# Mutating a minibinder against an NmrA family regulator

The target was an NmrA family transcriptional regulator from Pseudomonadota: MLEAMGFGATILRPTYFIDNEAMVKDVVLEHGVYPMPIGSKGVAMVSTRDIAEVAAIQLIRRDTAPTKLPIETINVIGPDTLTGDSAAAIWADVLDRPVVYGGGDPAGFEQNMATFLPRWTAYEMRLMAERYVSDGMIPETGDIERLTAMLGRPLHSYREFVAELVSN

The starting design was a 76-residue minibinder: SEFILNSEPIIVDVDDDEEAEKLVEAVKEALEEVEIEESDDVTIERVREGGGDVEEVAIIIRISNPGPILSRTAVR

The site combined a target strand, Ala9 to Pro14, with a helical face running from Thr48 to Asp63. Binder residues Pro9, Ile11 and Asp13 paired with the strand through backbone hydrogen bonds, while the binder's first helix and several strand side chains covered the helical face. All structures and outcomes described here are unverified predictions from a structural model.

Each trial mutated the best design so far, called the incumbent.

## Trial 1: L70K

Introducing L70K gave tighter predicted binding, and the variant became the incumbent. In a binder loop, Leu70 had only grazed target Asp63 and Thr64, and lysine made no lasting contact. Elsewhere, binder Ile36 lost its packing against target Ile60, and binder Asp40 approached the like-charged target Asp63. These contacts did not explain the gain.

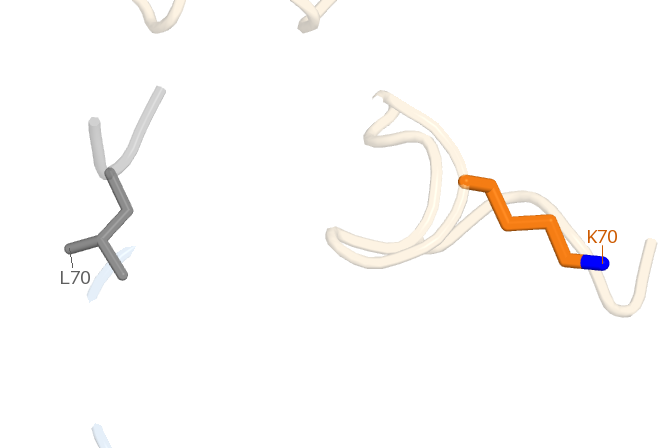
L70K is shown with the old binder laid onto the new pose, the old side chain gray and the new orange; target residues, otherwise blue, are too distant to appear. In every panel, a dashed line is a polar contact in that particular model; only those that persist from model to model count as bonds in the text.

## Trial 2: E19D and I36L

Against the incumbent, E19D with I36L was predicted to be better, and both mutations were kept. On the binder's first helix, the shorter Asp19 still touched target Phe17 and recovered a hydrogen bond to target Asn20 that the starting design had made. Binder loop residue 36 skimmed target Ile60 before and after. The hydrogen bond may have helped, but neither mutation was tested alone.

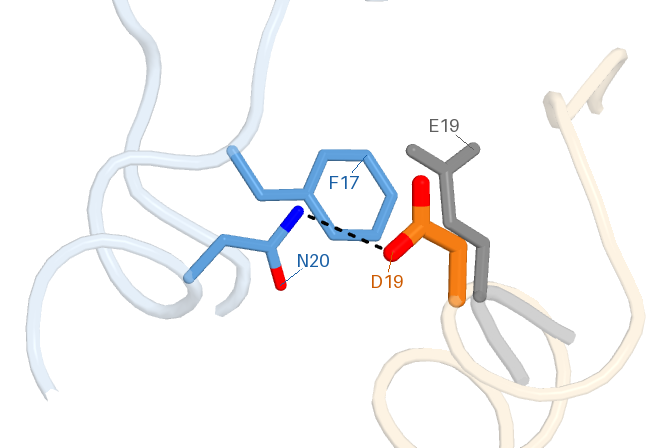
E19D is shown with target Phe17 and Asn20.

## Trial 3: E8L

The modelled interaction with the target suffered greatly under E8L, which was discarded. Binder loop residue Glu8 had touched target Gly8, Arg62 and Lys68, forming a salt bridge with Arg62 and a hydrogen bond to the target's Leu69 backbone. Leucine kept only the packing against Arg62, and binder Ser7 lost contact with target Asp63. Removing the carboxylate was the likely cost.

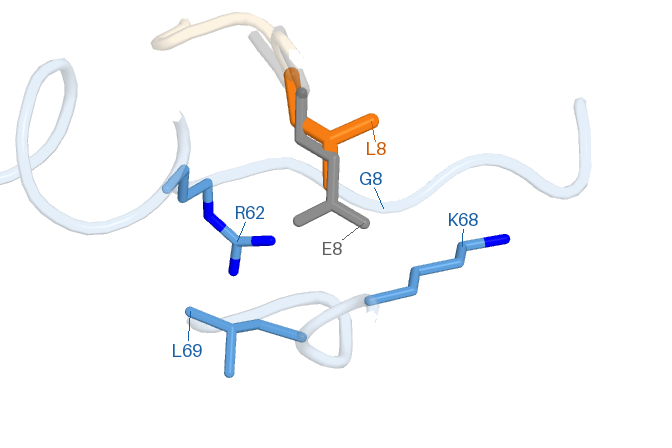
E8L is shown with target Gly8, Arg62, Lys68 and Leu69.

## Trial 4: S7V and D19E

With S7V and D19E introduced, predicted binding was much looser, and the incumbent stood. Valine gave up the contact between binder loop residue Ser7 and target Asp63, whereas binder Glu19 preserved the contacts with target Phe17 and Asn20. This cast suspicion on S7V without isolating it.

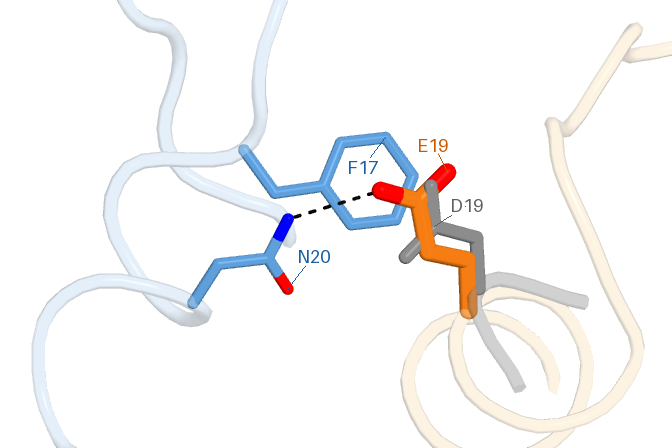
D19E is shown with target Phe17 and Asn20.

## Trial 5: D13I and A26L

Compared with the incumbent, D13I with A26L was predicted to be worse and was dropped. Binder Ile13 retained the backbone hydrogen bond to target Leu12, and binder Leu26, like the helical alanine it replaced, rested against target Thr48. Packing even increased elsewhere, leaving the decline unexplained.

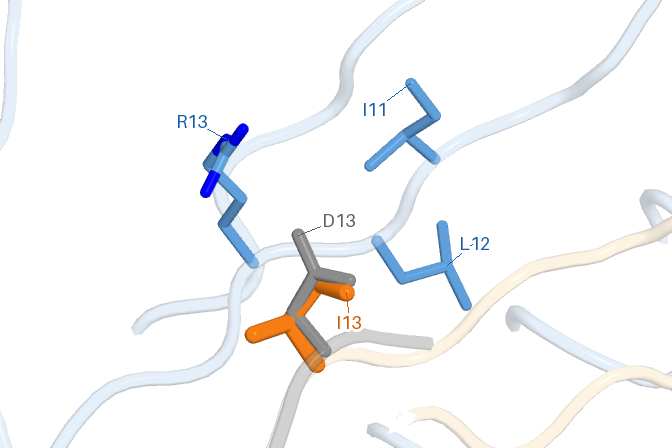
D13I is shown with target Ile11, Leu12 and Arg13.

## Trial 6: D13E

The computed interaction was essentially unaffected by D13E, which was not adopted. On the binder's pairing strand, the longer glutamate kept the backbone bond to target Leu12, reached target Ile11 and formed a salt bridge with target Arg13. The costs of desolvating and ordering a flexible, charged side chain may have offset these additions.

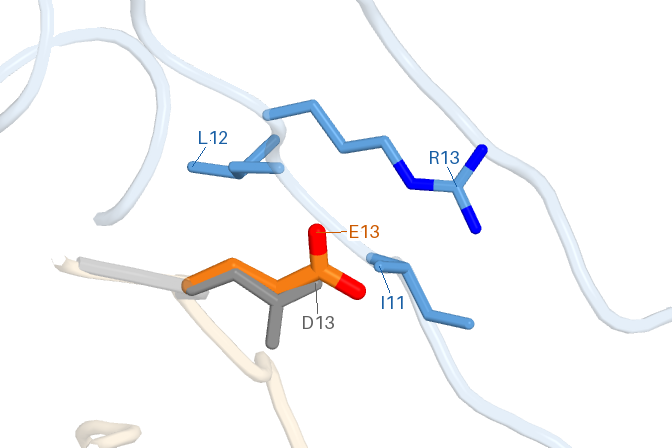
D13E is shown with target Ile11, Leu12 and Arg13.

## Trial 7: V12M and L31V

Introducing V12M and L31V loosened predicted binding greatly, and neither was kept. Binder strand residue Val12 had fitted against target Leu12 and Pro14; methionine exchanged Pro14 for target Ile51. On the binder helix, shortening Leu31 removed its contact with target Ala56. Binder Glu8 also lost its hydrogen bond to target Leu69. Either mutation could have disturbed the hydrophobic fit.

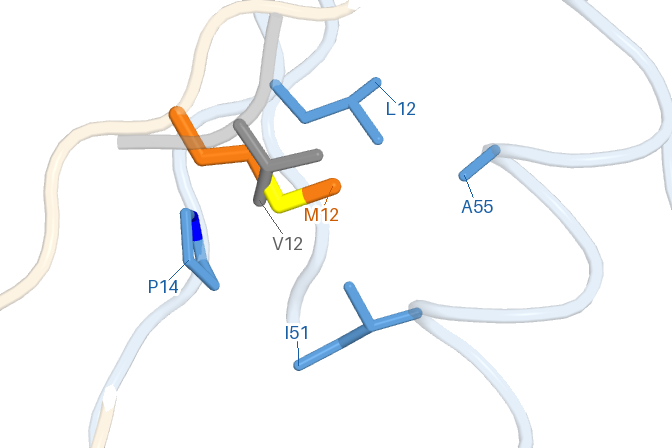
V12M is shown with target Leu12, Pro14, Ile51 and Ala55.

## Trial 8: R62F

R62F was predicted to be about equivalent to the incumbent, which stayed. On the binder's fourth strand, arginine and phenylalanine alike only brushed target Leu59, suggesting that this side chain contributed little to the interface.

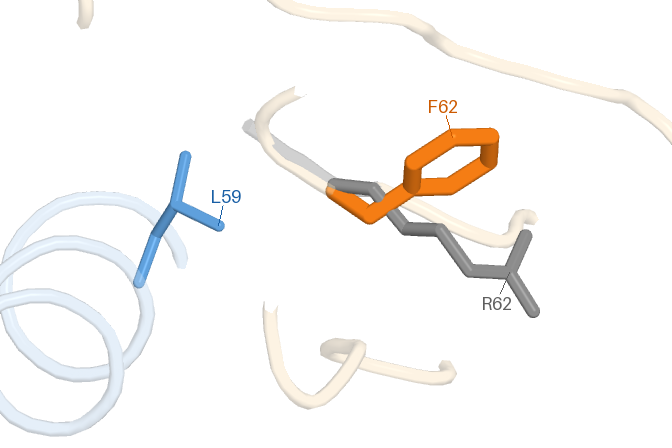
R62F is shown with target Leu59.

## Trial 9: I11Q and V12W

The predicted interaction suffered severely with I11Q and V12W, and the pair was rejected. Binder Ile11 had made backbone hydrogen bonds to target Thr10 and Leu12, while binder Val12 lay against target Leu12 and Pro14. The variant could not be placed reliably, so its contacts were unknown. Tryptophan may have crowded the paired strands, although glutamine could also have contributed.

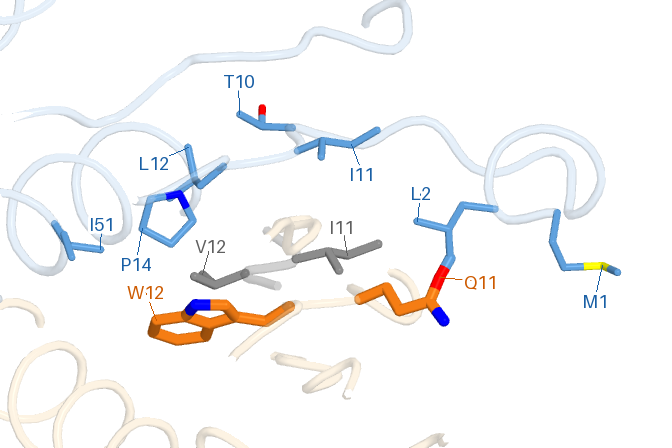
V12W and I11Q are shown with target residues including Thr10, Leu12 and Pro14.

## Trial 10: A26L

When A26L was introduced alone, predicted binding was much looser, and the incumbent remained. Binder residue 26 still met target Thr48, and binder Ile11, Leu23 and Leu31 gained contacts with target Ile11, Thr48 and Leu59, respectively. The contacts did not account for the loss, though branched leucine may have fitted awkwardly where alanine had sufficed.

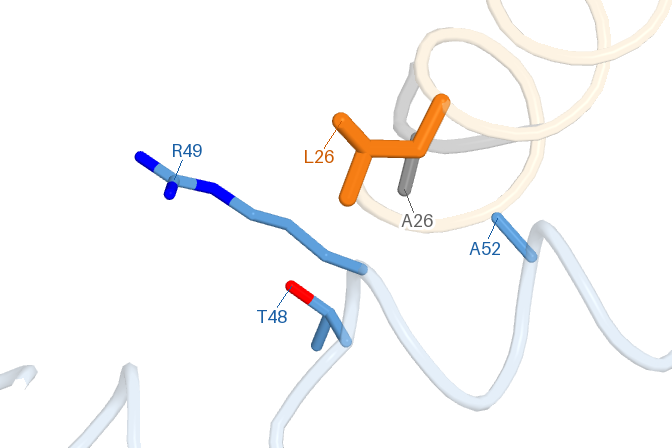
A26L is shown with target Thr48, Arg49 and Ala52.

## Trial 11: E8W and D13W

Relative to the incumbent, E8W with D13W was computed to be far worse and was discarded. Binder Trp8 still touched target Gly8, Arg62 and Lys68 but lacked glutamate's salt bridge and hydrogen bond, and binder Ser7 parted from target Asp63. Binder Trp13 maintained the backbone pairing with target Leu12, making position 8 the likelier cause.

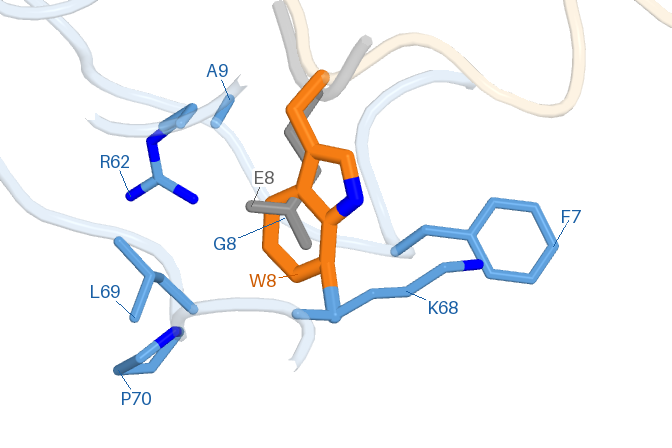
E8W is shown with target residues including Gly8, Arg62, Lys68 and Leu69.

## Trial 12: S7I

The modelled interaction suffered under S7I, which was not kept. Like valine earlier, isoleucine lost serine's contact with target Asp63. Neighbouring binder Glu8 also lost its hydrogen bond to target Leu69, although binder Leu36 gained packing against target Ile60. A small polar residue probably suited this loop, beside a target carboxylate, better than a branched hydrophobic one.

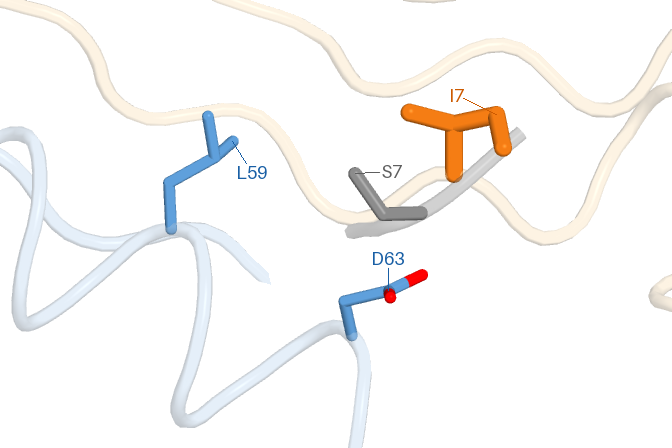
S7I is shown with target Leu59 and Asp63.

## Trial 13: I10V

Introducing I10V left predicted binding roughly steady, and the incumbent was retained. From the binder's pairing strand, valine reached the same target residues as isoleucine: Leu12, Ala55, Gln58 and Leu59. Both side chains are hydrophobic and β-branched, which probably made the missing carbon dispensable.

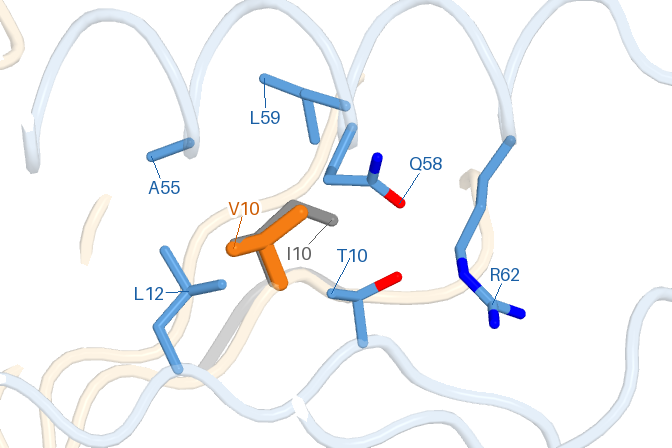
I10V is shown with target residues including Leu12, Ala55, Gln58 and Leu59.

## Trial 14: P9F and L36W

Set against the incumbent, P9F with L36W was predicted to be worse and was dropped. Both binder loop positions gained contacts: Phe9 with target Phe7 and the Gly8 backbone, and Trp36 with target Leu59, Ile60 and Asp63. However, binder Ser7 lost target Asp63, and binder Glu8 lost target Lys68 and Leu69. Those losses may have outweighed the gains, but neither mutation could be singled out.

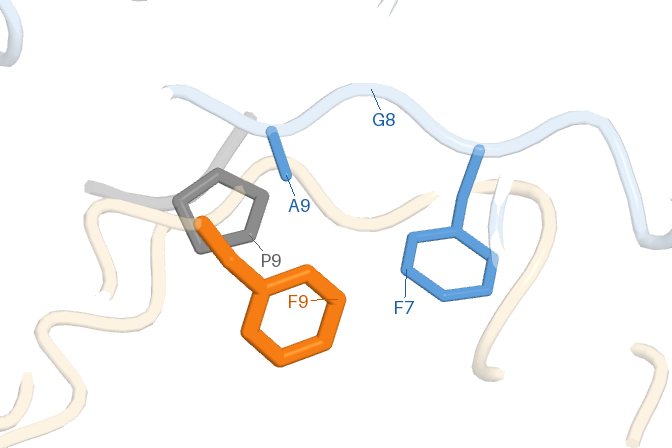
P9F is shown with target Phe7, Gly8 and Ala9.

## Trial 15: E8Q and I10Q

The computed interaction suffered heavily with E8Q and I10Q, and both were rejected. No dependable binding arrangement emerged. Glutamine removed the charge that binder Glu8 had offered target Arg62, and it put a polar amide where binder Ile10 had nestled against target Leu12 and Leu59. Either change could have been damaging.

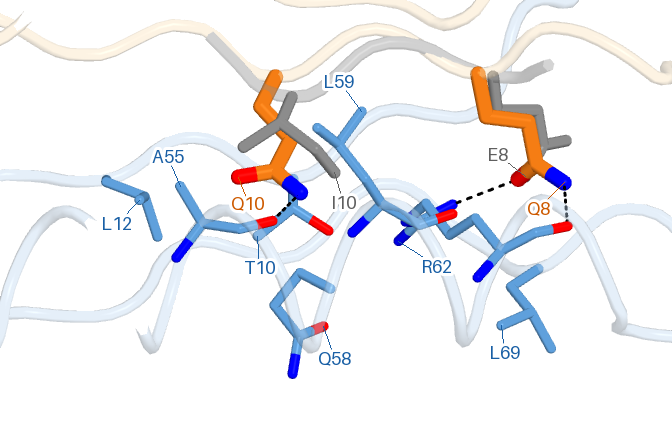
I10Q and E8Q are shown with target residues including Leu12, Leu59, Arg62 and Leu69.

## Trial 16: E8W

Introduced alone, E8W gave much looser predicted binding and was discarded. Tryptophan kept the binder loop's packing against target Gly8, Arg62 and Lys68 and added target Phe7, but it forfeited the salt bridge to Arg62 and the hydrogen bond to target Leu69. As with leucine, hydrophobic surface apparently could not replace these polar interactions.

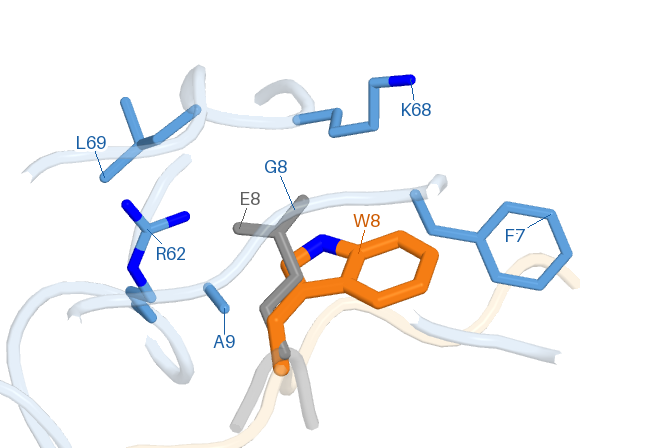
E8W is shown with target residues including Phe7, Arg62, Lys68 and Leu69.

## Trial 17: K22Q and A26R

K22Q with A26R was predicted to be about level with the incumbent and was not adopted. On the binder helix, Gln22 preserved lysine's hydrogen bond to target Asn20. Binder Arg26 added a salt bridge to target Asp19 and a hydrogen bond to target Thr48, but lay near the positive target Arg49. Attraction and repulsion may have balanced, and arginine's tolerance here argued against size alone as leucine's problem.

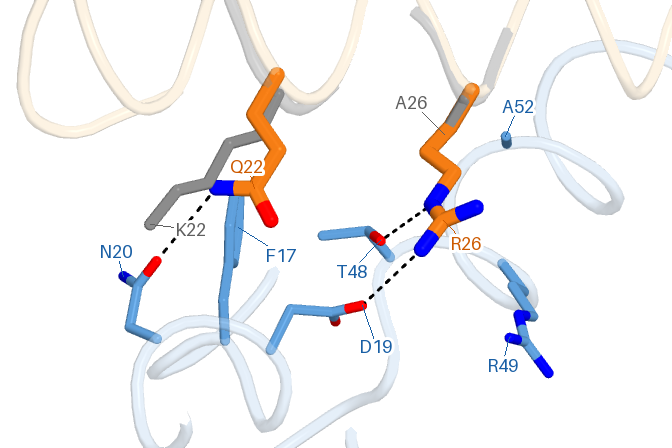
A26R and K22Q are shown with target residues including Asp19, Asn20, Thr48 and Arg49.

## The final design: E19D, I36L and L70K

The best design came from trial 2. It carried E19D, I36L and L70K, had a confidently modelled interface and was predicted to bind better than the starting design.

Its sequence was: SEFILNSEPIIVDVDDDEDAEKLVEAVKEALEEVELEESDDVTIERVREGGGDVEEVAIIIRISNPGPIKSRTAVR

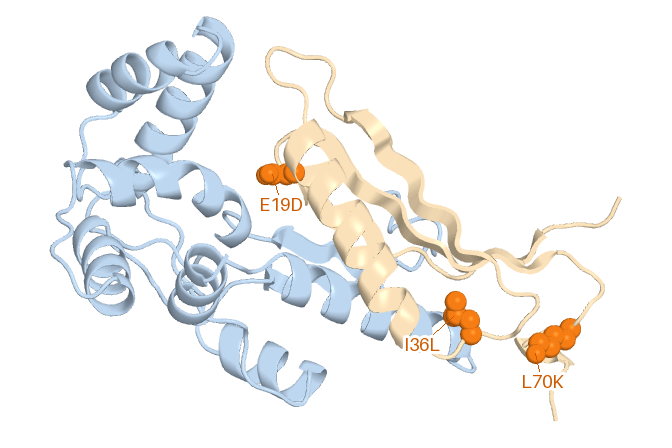
The final complex is shown with the target pale blue, the binder pale orange and the side chains changed by E19D, I36L and L70K as orange spheres.

## What this target wanted from a binder

The predictions favored backbone pairing of binder positions 9, 11 and 13 with target Thr10 and Leu12, supported by compact hydrophobic side chains: isoleucine or valine at binder position 10, and probably valine at 12. Just before this strand, they favored binder Glu8 for target Arg62 and the Leu69 backbone, and small, polar Ser7 beside target Asp63.

On the binder helix, the favored design offered Asp19 and Lys22 as hydrogen-bond partners for target Asn20. Nonpolar binder Leu23, Ala26, Val27, Ala30 and Leu31 covered the target helix, while binder Val42, Ile61 and Ile63 gathered around target Leu59, although most of these positions were never varied. Lysine was preferred to leucine at peripheral binder position 70.

The predictions argued against hydrophobic replacements at binder positions 7 and 8 and against leucine at 26. Less certainly, because the mutations came in pairs, they disfavored a polar residue at 10, a larger one at 12 and a shorter one at 31. Added contacts alone were a poor guide to better predicted binding.